The target was a eukaryotic (opisthokont) peptidyl-prolyl cis-trans isomerase, an enzyme that speeds rotation about the peptide bond preceding proline. The binder was a 125-residue nanobody, numbered here sequentially along its chain.

Target sequence: MADEQLPTGWEKRLSRSTGQHYYLNVYTKESQWDVPDKPAEPVSSSGPEQVQCSHLLVKHKDSRRPSSWREENITRTKDEALELVKSYREQIVQGKASFADLASKYSDCSSAKRGGDLGSFKRGAMQKPFEEASFALKVGELSEPVFTDSGVHIILRTV

Starting nanobody: QVQLQESGGGLVQAGGSLRLSCAASGGTISDYAMGWFRQAPGKEREFVAASSWDGGSTYYADSVRGRFTISRDNAKNTVYLEMNSLKPEDTAVYYCAALLPDVHNGVQEGHYDFWGQGTQVTVSS

Predicted structure:
């Protein structure tokens, strides 16, 4: 066992808490207990550690907080909110409007004043459906409609 | 609009404890993600702790995890930061902050809309 060669990108380390050896991916800093049998991947197995996204939120009457800078008492239904989000998404996809422009005008989130920019975030920062969708996007990719307790979103990953 | 006022700062010996309070008025803390930040002399403001609007999720900076605890008392409309095992490097002005959470759990600096005046914490060696 002592003479085992490791695939490229792995380092054998000693756990102070358990006294057992583990294997560190030197690129991502992730570790595992099992001896690796393939070169370390330079990207995390769980995806990026951090993303930067923008979003456009359309709230509805059943949103957790059915008010926004645009409208004190939001009365549209969830289906109507979805149709609005689909319309905005289509305009962006067709190149008829920019994401930032539509978010600035129509998003029910306070991030509208920043063109929908939410900045960078790690897992744990956002509502779970939003997080899952955000971390599944490639840089530059625009999501399908995403539902959370806040309403219906489209998400653009910018970093 | 919500207004925030911190209290409970002061001078404490290393290894000691303090509890900071953040009293809210003009708004109800159960509508907000709440956070604590700090700024030491000559340094940028840094994140300390955050609590989701429903109190169900908390997040801590690595430097304070296990020593500090954020909590809420909705009846008093007040957020607390329990600070234990204090170190000289915890010396800073501590700020309470609030965010209307359309998507956030309140863990990100720069997205908080409302800020308190700050309270000084000084930890002597």

The site on the target combined basic residues (Lys59, Arg64, Arg65, Lys113 and Arg114), a largely hydrophobic pocket (His55, Leu57, Leu118, Met126, Phe130 and His153) and a loop running from Gly124 to Gln127. The nanobody reached it mainly through CDR3. All structures and binding effects described here were predicted by modelling, and none is an experimental finding. Each design added nanobody mutations to the baseline, the best design up to that point.

## Design 1: Y59T/P101D

Tyr59 in CDR2 had no consistent contact with the target, while Pro101 in CDR3 hydrogen-bonded through its backbone to target Arg64. With both replaced, computed binding went up, and this design became the baseline.

Thr59 grazed target Gly124 and Ala125, and Asp101 rested against target Cys109. Nanobody Val103 and Asn105 lost their hydrogen bonds to the backbone of target Gln127 and Met126, respectively. An extra negative charge may have suited the basic surroundings, but neither mutation was tested alone.

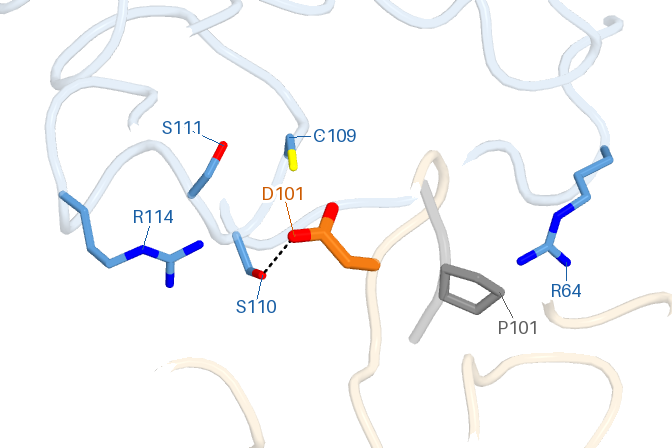
P101D near target Arg64, Cys109, Ser110 and Arg114, with the old side chain in gray, the new one in orange and target residues in blue. The close-ups each come from a single predicted structure, whose polar contacts are dashed; some don't hold up in repeat predictions, and the text doesn't count them.

## Design 2: T58V/D113I

Thr58 in CDR2 lightly touched target Gly124, and Asp113 in CDR3 formed a salt bridge with target Lys113. Making both hydrophobic produced a large predicted loss.

The nanobody could no longer be placed reliably on the target. Isoleucine cannot pair with a lysine's charge, so the missing salt bridge was a plausible cause, although T58V may have contributed.

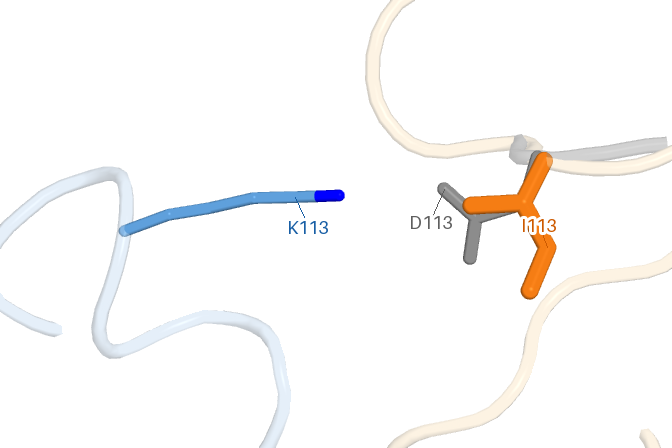
D113I beside target Lys113, with the variant laid onto the earlier design's pose.

## Design 3: D102Y

In the baseline, CDR3 Asp102 formed salt bridges with target Lys59, Arg64 and Arg65, and its backbone hydrogen-bonded to target Ser150. The tyrosine variant underperformed in silico.

Tyr102 lay against target Arg64 and Ser150 without those polar interactions. A bulky, neutral ring was probably a poor substitute for a carboxylate among clustered positive charges.

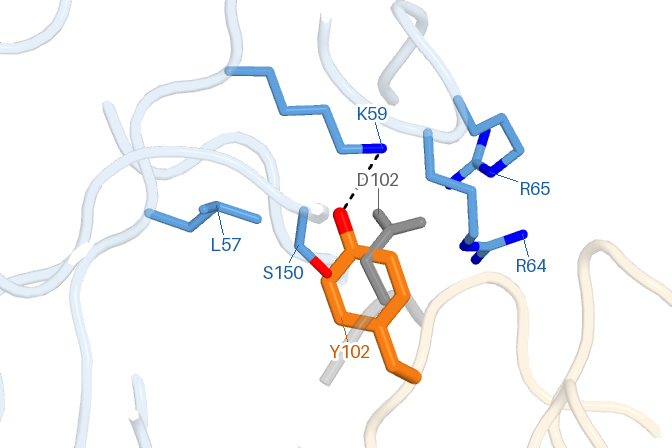
D102Y among target Leu57, Lys59, Arg64, Arg65 and Ser150.

## Design 4: T58D/T59S/N105D

Thr58 and Thr59 in CDR2 skimmed the target loop around Gly124, while CDR3 Asn105 sat against target Ala125 and hydrogen-bonded to its backbone. Together, the mutations were predicted to impair binding severely.

Neither Asp58 nor Ser59 kept a lasting contact. Asp105 stayed against Ala125, bonded backbone to backbone, and nanobody His111 lost its hydrogen bond to target Arg114. Placing acids beside an uncharged stretch of loop may have been costly, but the individual effects could not be separated.

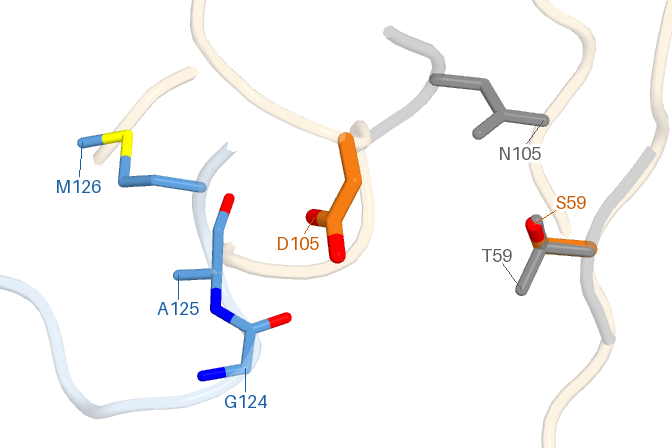
N105D and T59S near target Gly124, Ala125 and Met126, with the old binder laid onto the new pose.

## Design 5: H111E

His111 in CDR3 hydrogen-bonded to target Arg114 and leaned on both that residue and target Leu118. With glutamate in its place, computed binding went down.

Although an acid might be expected to pair with arginine, Glu111 made no persistent contact. Nanobody Val103 regained its backbone bond to target Gln127, but Leu100 lost contact with target Arg65, and Asp113 its salt bridge to target Lys113. The histidine ring may have helped seat this part of CDR3.

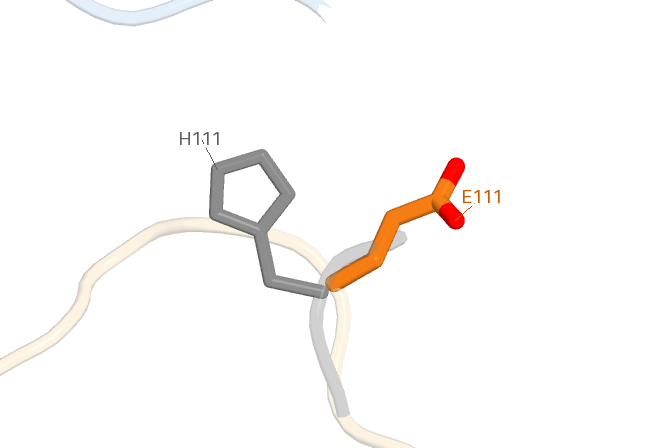
H111E with the old binder laid onto the new pose and no target residue near enough to be drawn.

## Design 6: Q108H

Gln108 in CDR3 made only glancing contact with target Gly119 and Ser120. Histidine was predicted to boost binding, and Q108H was carried into the baseline.

His108 had no stable contact in this model, and nanobody His104 took over from Asn105 in lying against target Ala125. These small shifts did not explain the predicted gain.

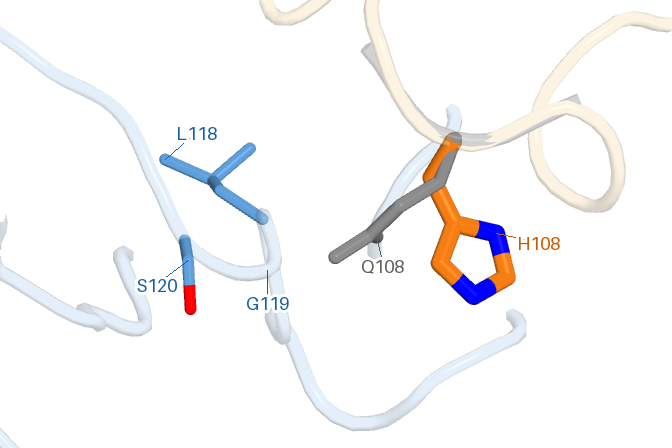
Q108H near target Leu118, Gly119 and Ser120.

## Design 7: S57T

Ser57 in CDR2 hydrogen-bonded to the backbone of target Gly124. Changing it to threonine left computed binding essentially unchanged, and the baseline was retained.

Thr57 traded that bond for packing against target Ala125. Nanobody His104 lost its own packing there, and Leu100 lost a backbone hydrogen bond to target Ser110. The new contact may simply have offset those given up.

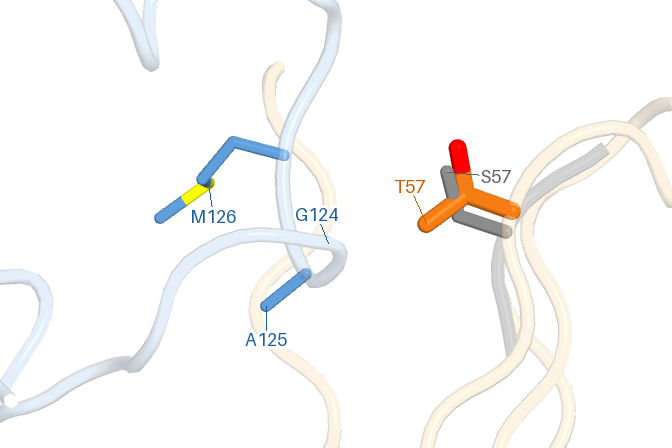
S57T beside target Gly124, Ala125 and Met126.

## Design 8: L100F/D101E/D102L

These mutations covered consecutive CDR3 positions. Leu100 lay against target Arg65 and bonded through its backbone to target Ser110, and the Asp101 backbone bonded to target Arg64. Asp102 paired with target Lys59 and Arg65, while also contacting Leu57, Cys109 and Ser150. Computed binding fell sharply.

Modelling gave no trustworthy arrangement of the complex. Removing the Asp102 charge probably contributed, as design 3 suggested, but the larger side chains at 100 and 101 could also have disturbed the loop.

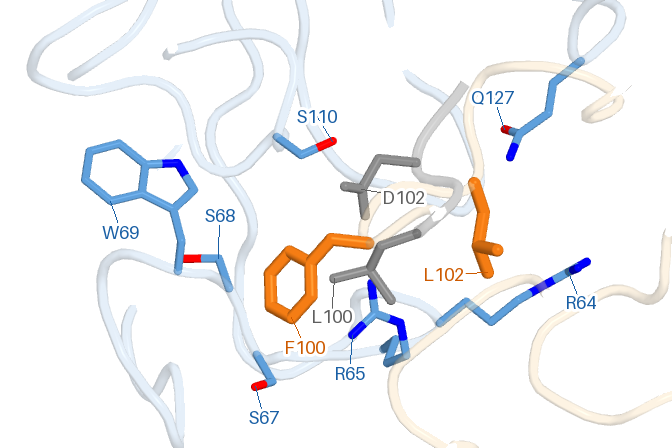
D102L and L100F with target residues including Arg64, Arg65, Trp69 and Ser110.

## Design 9: S57T/H104G/N105F

Ser57 in CDR2 and His104 in CDR3 hydrogen-bonded to the backbone of target Gly124 and Ala125, respectively, and His104 also rested on Ala125. In this baseline, Asn105 bonded to the backbone of target Leu118 and lay against Met126. The combination was predicted to diminish binding.

Thr57 sat against target Gly124, while Gly104 only brushed Ala125 and Met126. Phe105 lay against Ala125 and bonded to it backbone to backbone. Since S57T alone had been neutral, the cost more likely arose in CDR3, where neither new side chain could form hydrogen bonds.

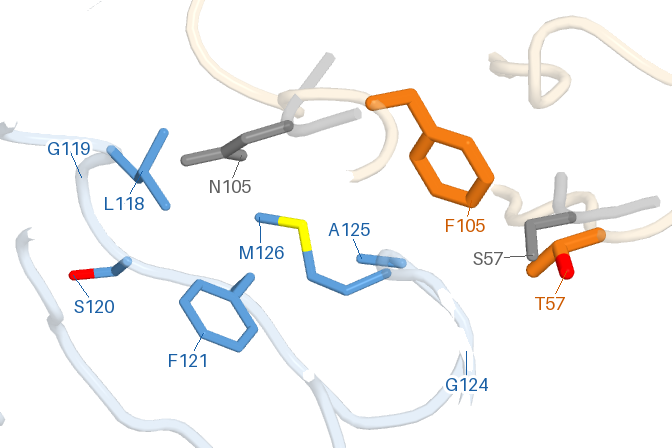
N105F and S57T along target Leu118, Gly124, Ala125 and Met126.

## Design 10: W53R

Trp53 in CDR2 lay against target Arg64. Substituting arginine caused a large predicted loss.

No dependable binding mode emerged. An indole ring is a good partner for an arginine side chain, and the mutation probably replaced that favorable contact with repulsion between positive charges.

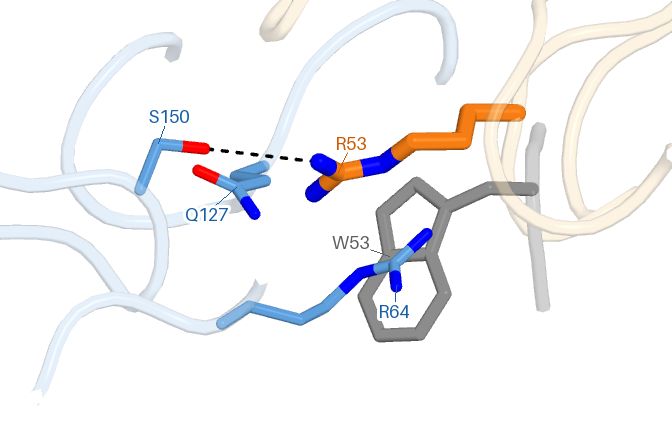
W53R near target Arg64, Gln127 and Ser150.

## Design 11: V103H

Val103 in CDR3 occupied the target pocket formed by His55, Leu118, Met126 and Phe130. The histidine variant underperformed the baseline in silico.

His103 lost contact with target Leu118 but reached His153 and hydrogen-bonded to Gln127, while nanobody His104 lost its packing against target Ala125. Despite its new partners, a larger, polar ring appeared to fit this mostly nonpolar pocket less well than valine.

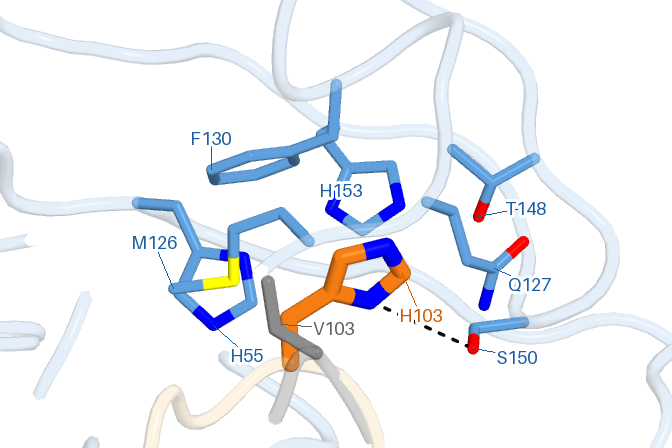
V103H among target His55, Met126, Gln127, Phe130 and His153.

## Design 12: S57T/T59S/H104G

In CDR2, Ser57 bonded to the backbone of target Gly124, and Thr59 grazed target Ala125. His104 in CDR3 rested on Ala125 and bonded to its backbone. Computed binding went up strongly, and all three mutations entered the baseline.

Thr57 now lay against target Gly124 and Ala125 and hydrogen-bonded to the Ala125 backbone, while Ser59 and Gly104 touched the loop only lightly. Nanobody Asn105 gained hydrogen bonds to the same backbone, and Trp53 reached target Gln127, although Asp102 lost contact with target Cys109.

Removing the histidine side chain may have let the target loop settle closer to Thr57 and Asn105. Design 9 shared S57T/H104G but lacked both Asn105 and T59S, so the predicted gain could not be assigned to any one residue.

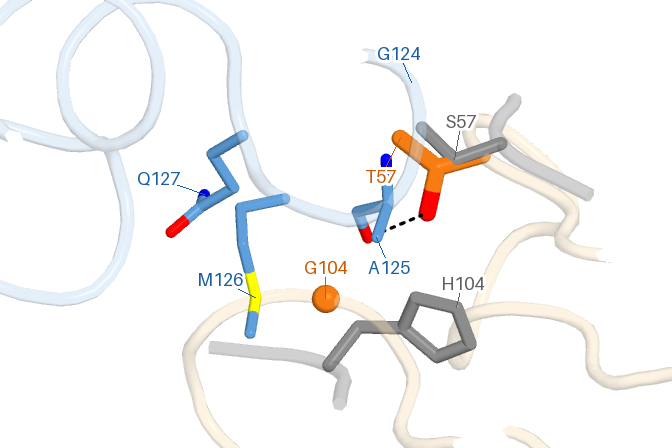
S57T and H104G beside target Gly124, Ala125, Met126 and Gln127.

## Design 13: H111F

CDR3 His111 still contacted target Arg114 and Leu118, with a hydrogen bond to the arginine. Phenylalanine was predicted to impair binding.

Phe111 kept the packing and extended it to target Gly119, but could not form the hydrogen bond. Taken with H111E, this suggested that the position needed both a ring and a polar atom, a combination histidine supplied.

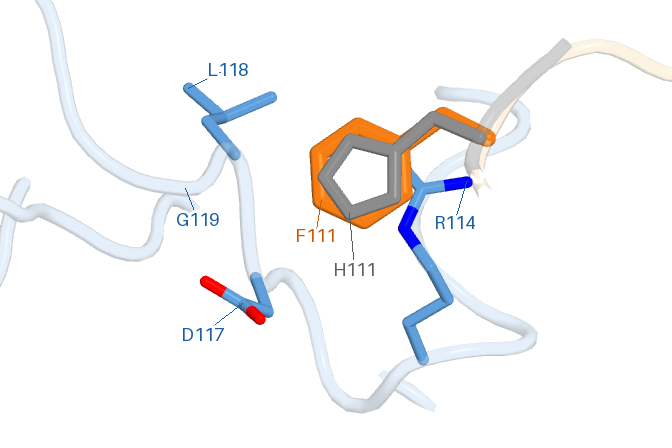
H111F near target Arg114, Asp117, Leu118 and Gly119.

## Design 14: L100D/V103L/D113Q

Within CDR3, Leu100 contacted target Arg65 and Ser110. Val103 filled the hydrophobic pocket and bonded backbone to backbone with target Gln127, and Asp113 paired with target Lys113. The design underperformed by a wide margin in silico.

Asp100 and Asp101 gained salt bridges to target Arg65 and Arg114, respectively. Leu103 stayed in the pocket but lost the Gln127 bond, and Gln113 merely grazed target Ser110. Nanobody Trp53 and Asp102 also lost contact with target Gln127 and Leu57, respectively. The new ion pairs apparently did not compensate for altered seating at the pocket and the missing Lys113 bridge, though no mutation was isolated.

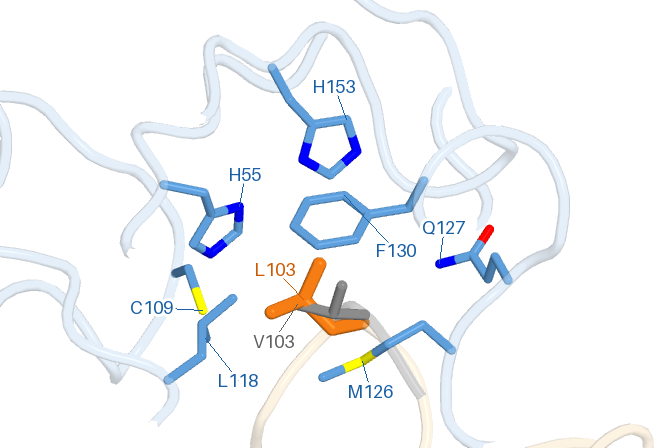
V103L among target His55, Leu118, Met126, Gln127 and Phe130.

## Design 15: D102S

CDR3 Asp102 formed salt bridges with target Lys59, Arg64 and Arg65, touched Leu57 and bonded through its backbone to Ser150. Serine led to a predicted loss.

Ser102 retained only faint contact with target Ser150. Neighboring Asp101 took up salt bridges to target Lys59 and Arg65, seemingly without making up the difference. Because small and large neutral residues had both underperformed in silico, the charge at position 102 was the likeliest requirement.

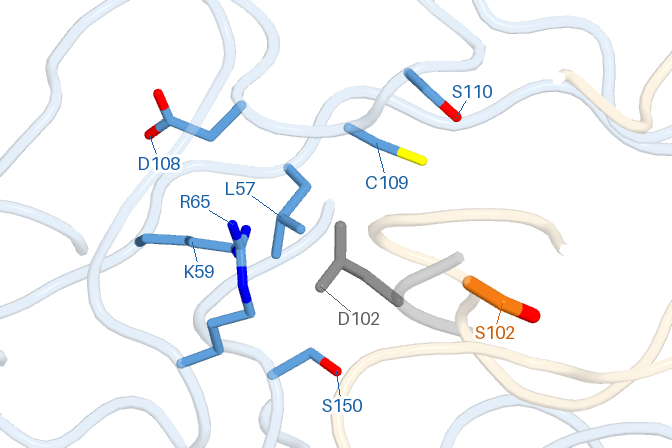
D102S among target Leu57, Lys59, Arg65, Cys109 and Ser150.

## Overall result and predicted preferences

Design 12 was the best overall, with a confidently modelled interface and a large predicted gain over the starting nanobody. It carried S57T/Y59S/P101D/H104G/Q108H.

Final nanobody: QVQLQESGGGLVQAGGSLRLSCAASGGTISDYAMGWFRQAPGKEREFVAASSWDGGTTSYADSVRGRFTISRDNAKNTVYLEMNSLKPEDTAVYYCAALLDDVGNGVHEGHYDFWGQGTQVTVSS

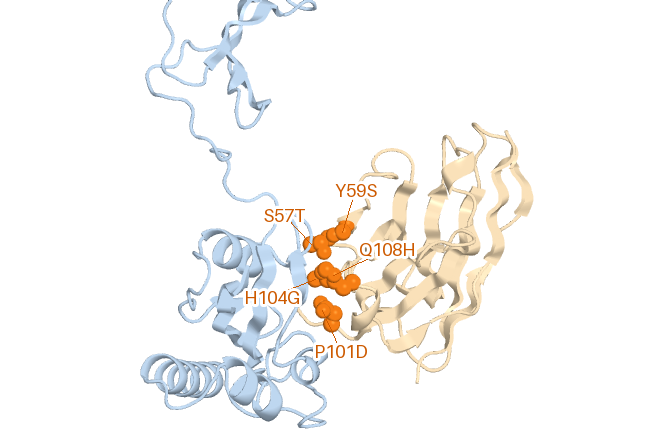
The final complex, with the target in pale blue, the nanobody in pale orange and side chains that differ from the start as orange spheres.

The predictions favored an acid at nanobody position 102, facing target Lys59, Arg64 and Arg65, next to a compact hydrophobic residue, Val103, in the pocket of target Leu118, Met126 and Phe130. They also favored aromatic Trp53 against target Arg64 and the polar ring of His111 against target Arg114 and Leu118. Single mutations supported each of these positions. Asp113, paired with target Lys113, appeared worth keeping, though it was only changed in combination.

Along the target's Gly124 to Gln127 loop, the preferred combination was small residues at nanobody positions 57, 59 and 104, with Thr57 and Asn105 hydrogen-bonding to the target backbone. Histidine was favored over glutamine at 108, and in the final model it lay against target Gly119 and Ser120.

The predictions argued against neutralizing Asp102, placing a positive charge at 53, putting a polar ring at 103, or giving up either the ring or the polarity of His111. Acids were not a general solution for this basic site: the predictions favored keeping established charge pairs along with the packing and backbone hydrogen bonds around them.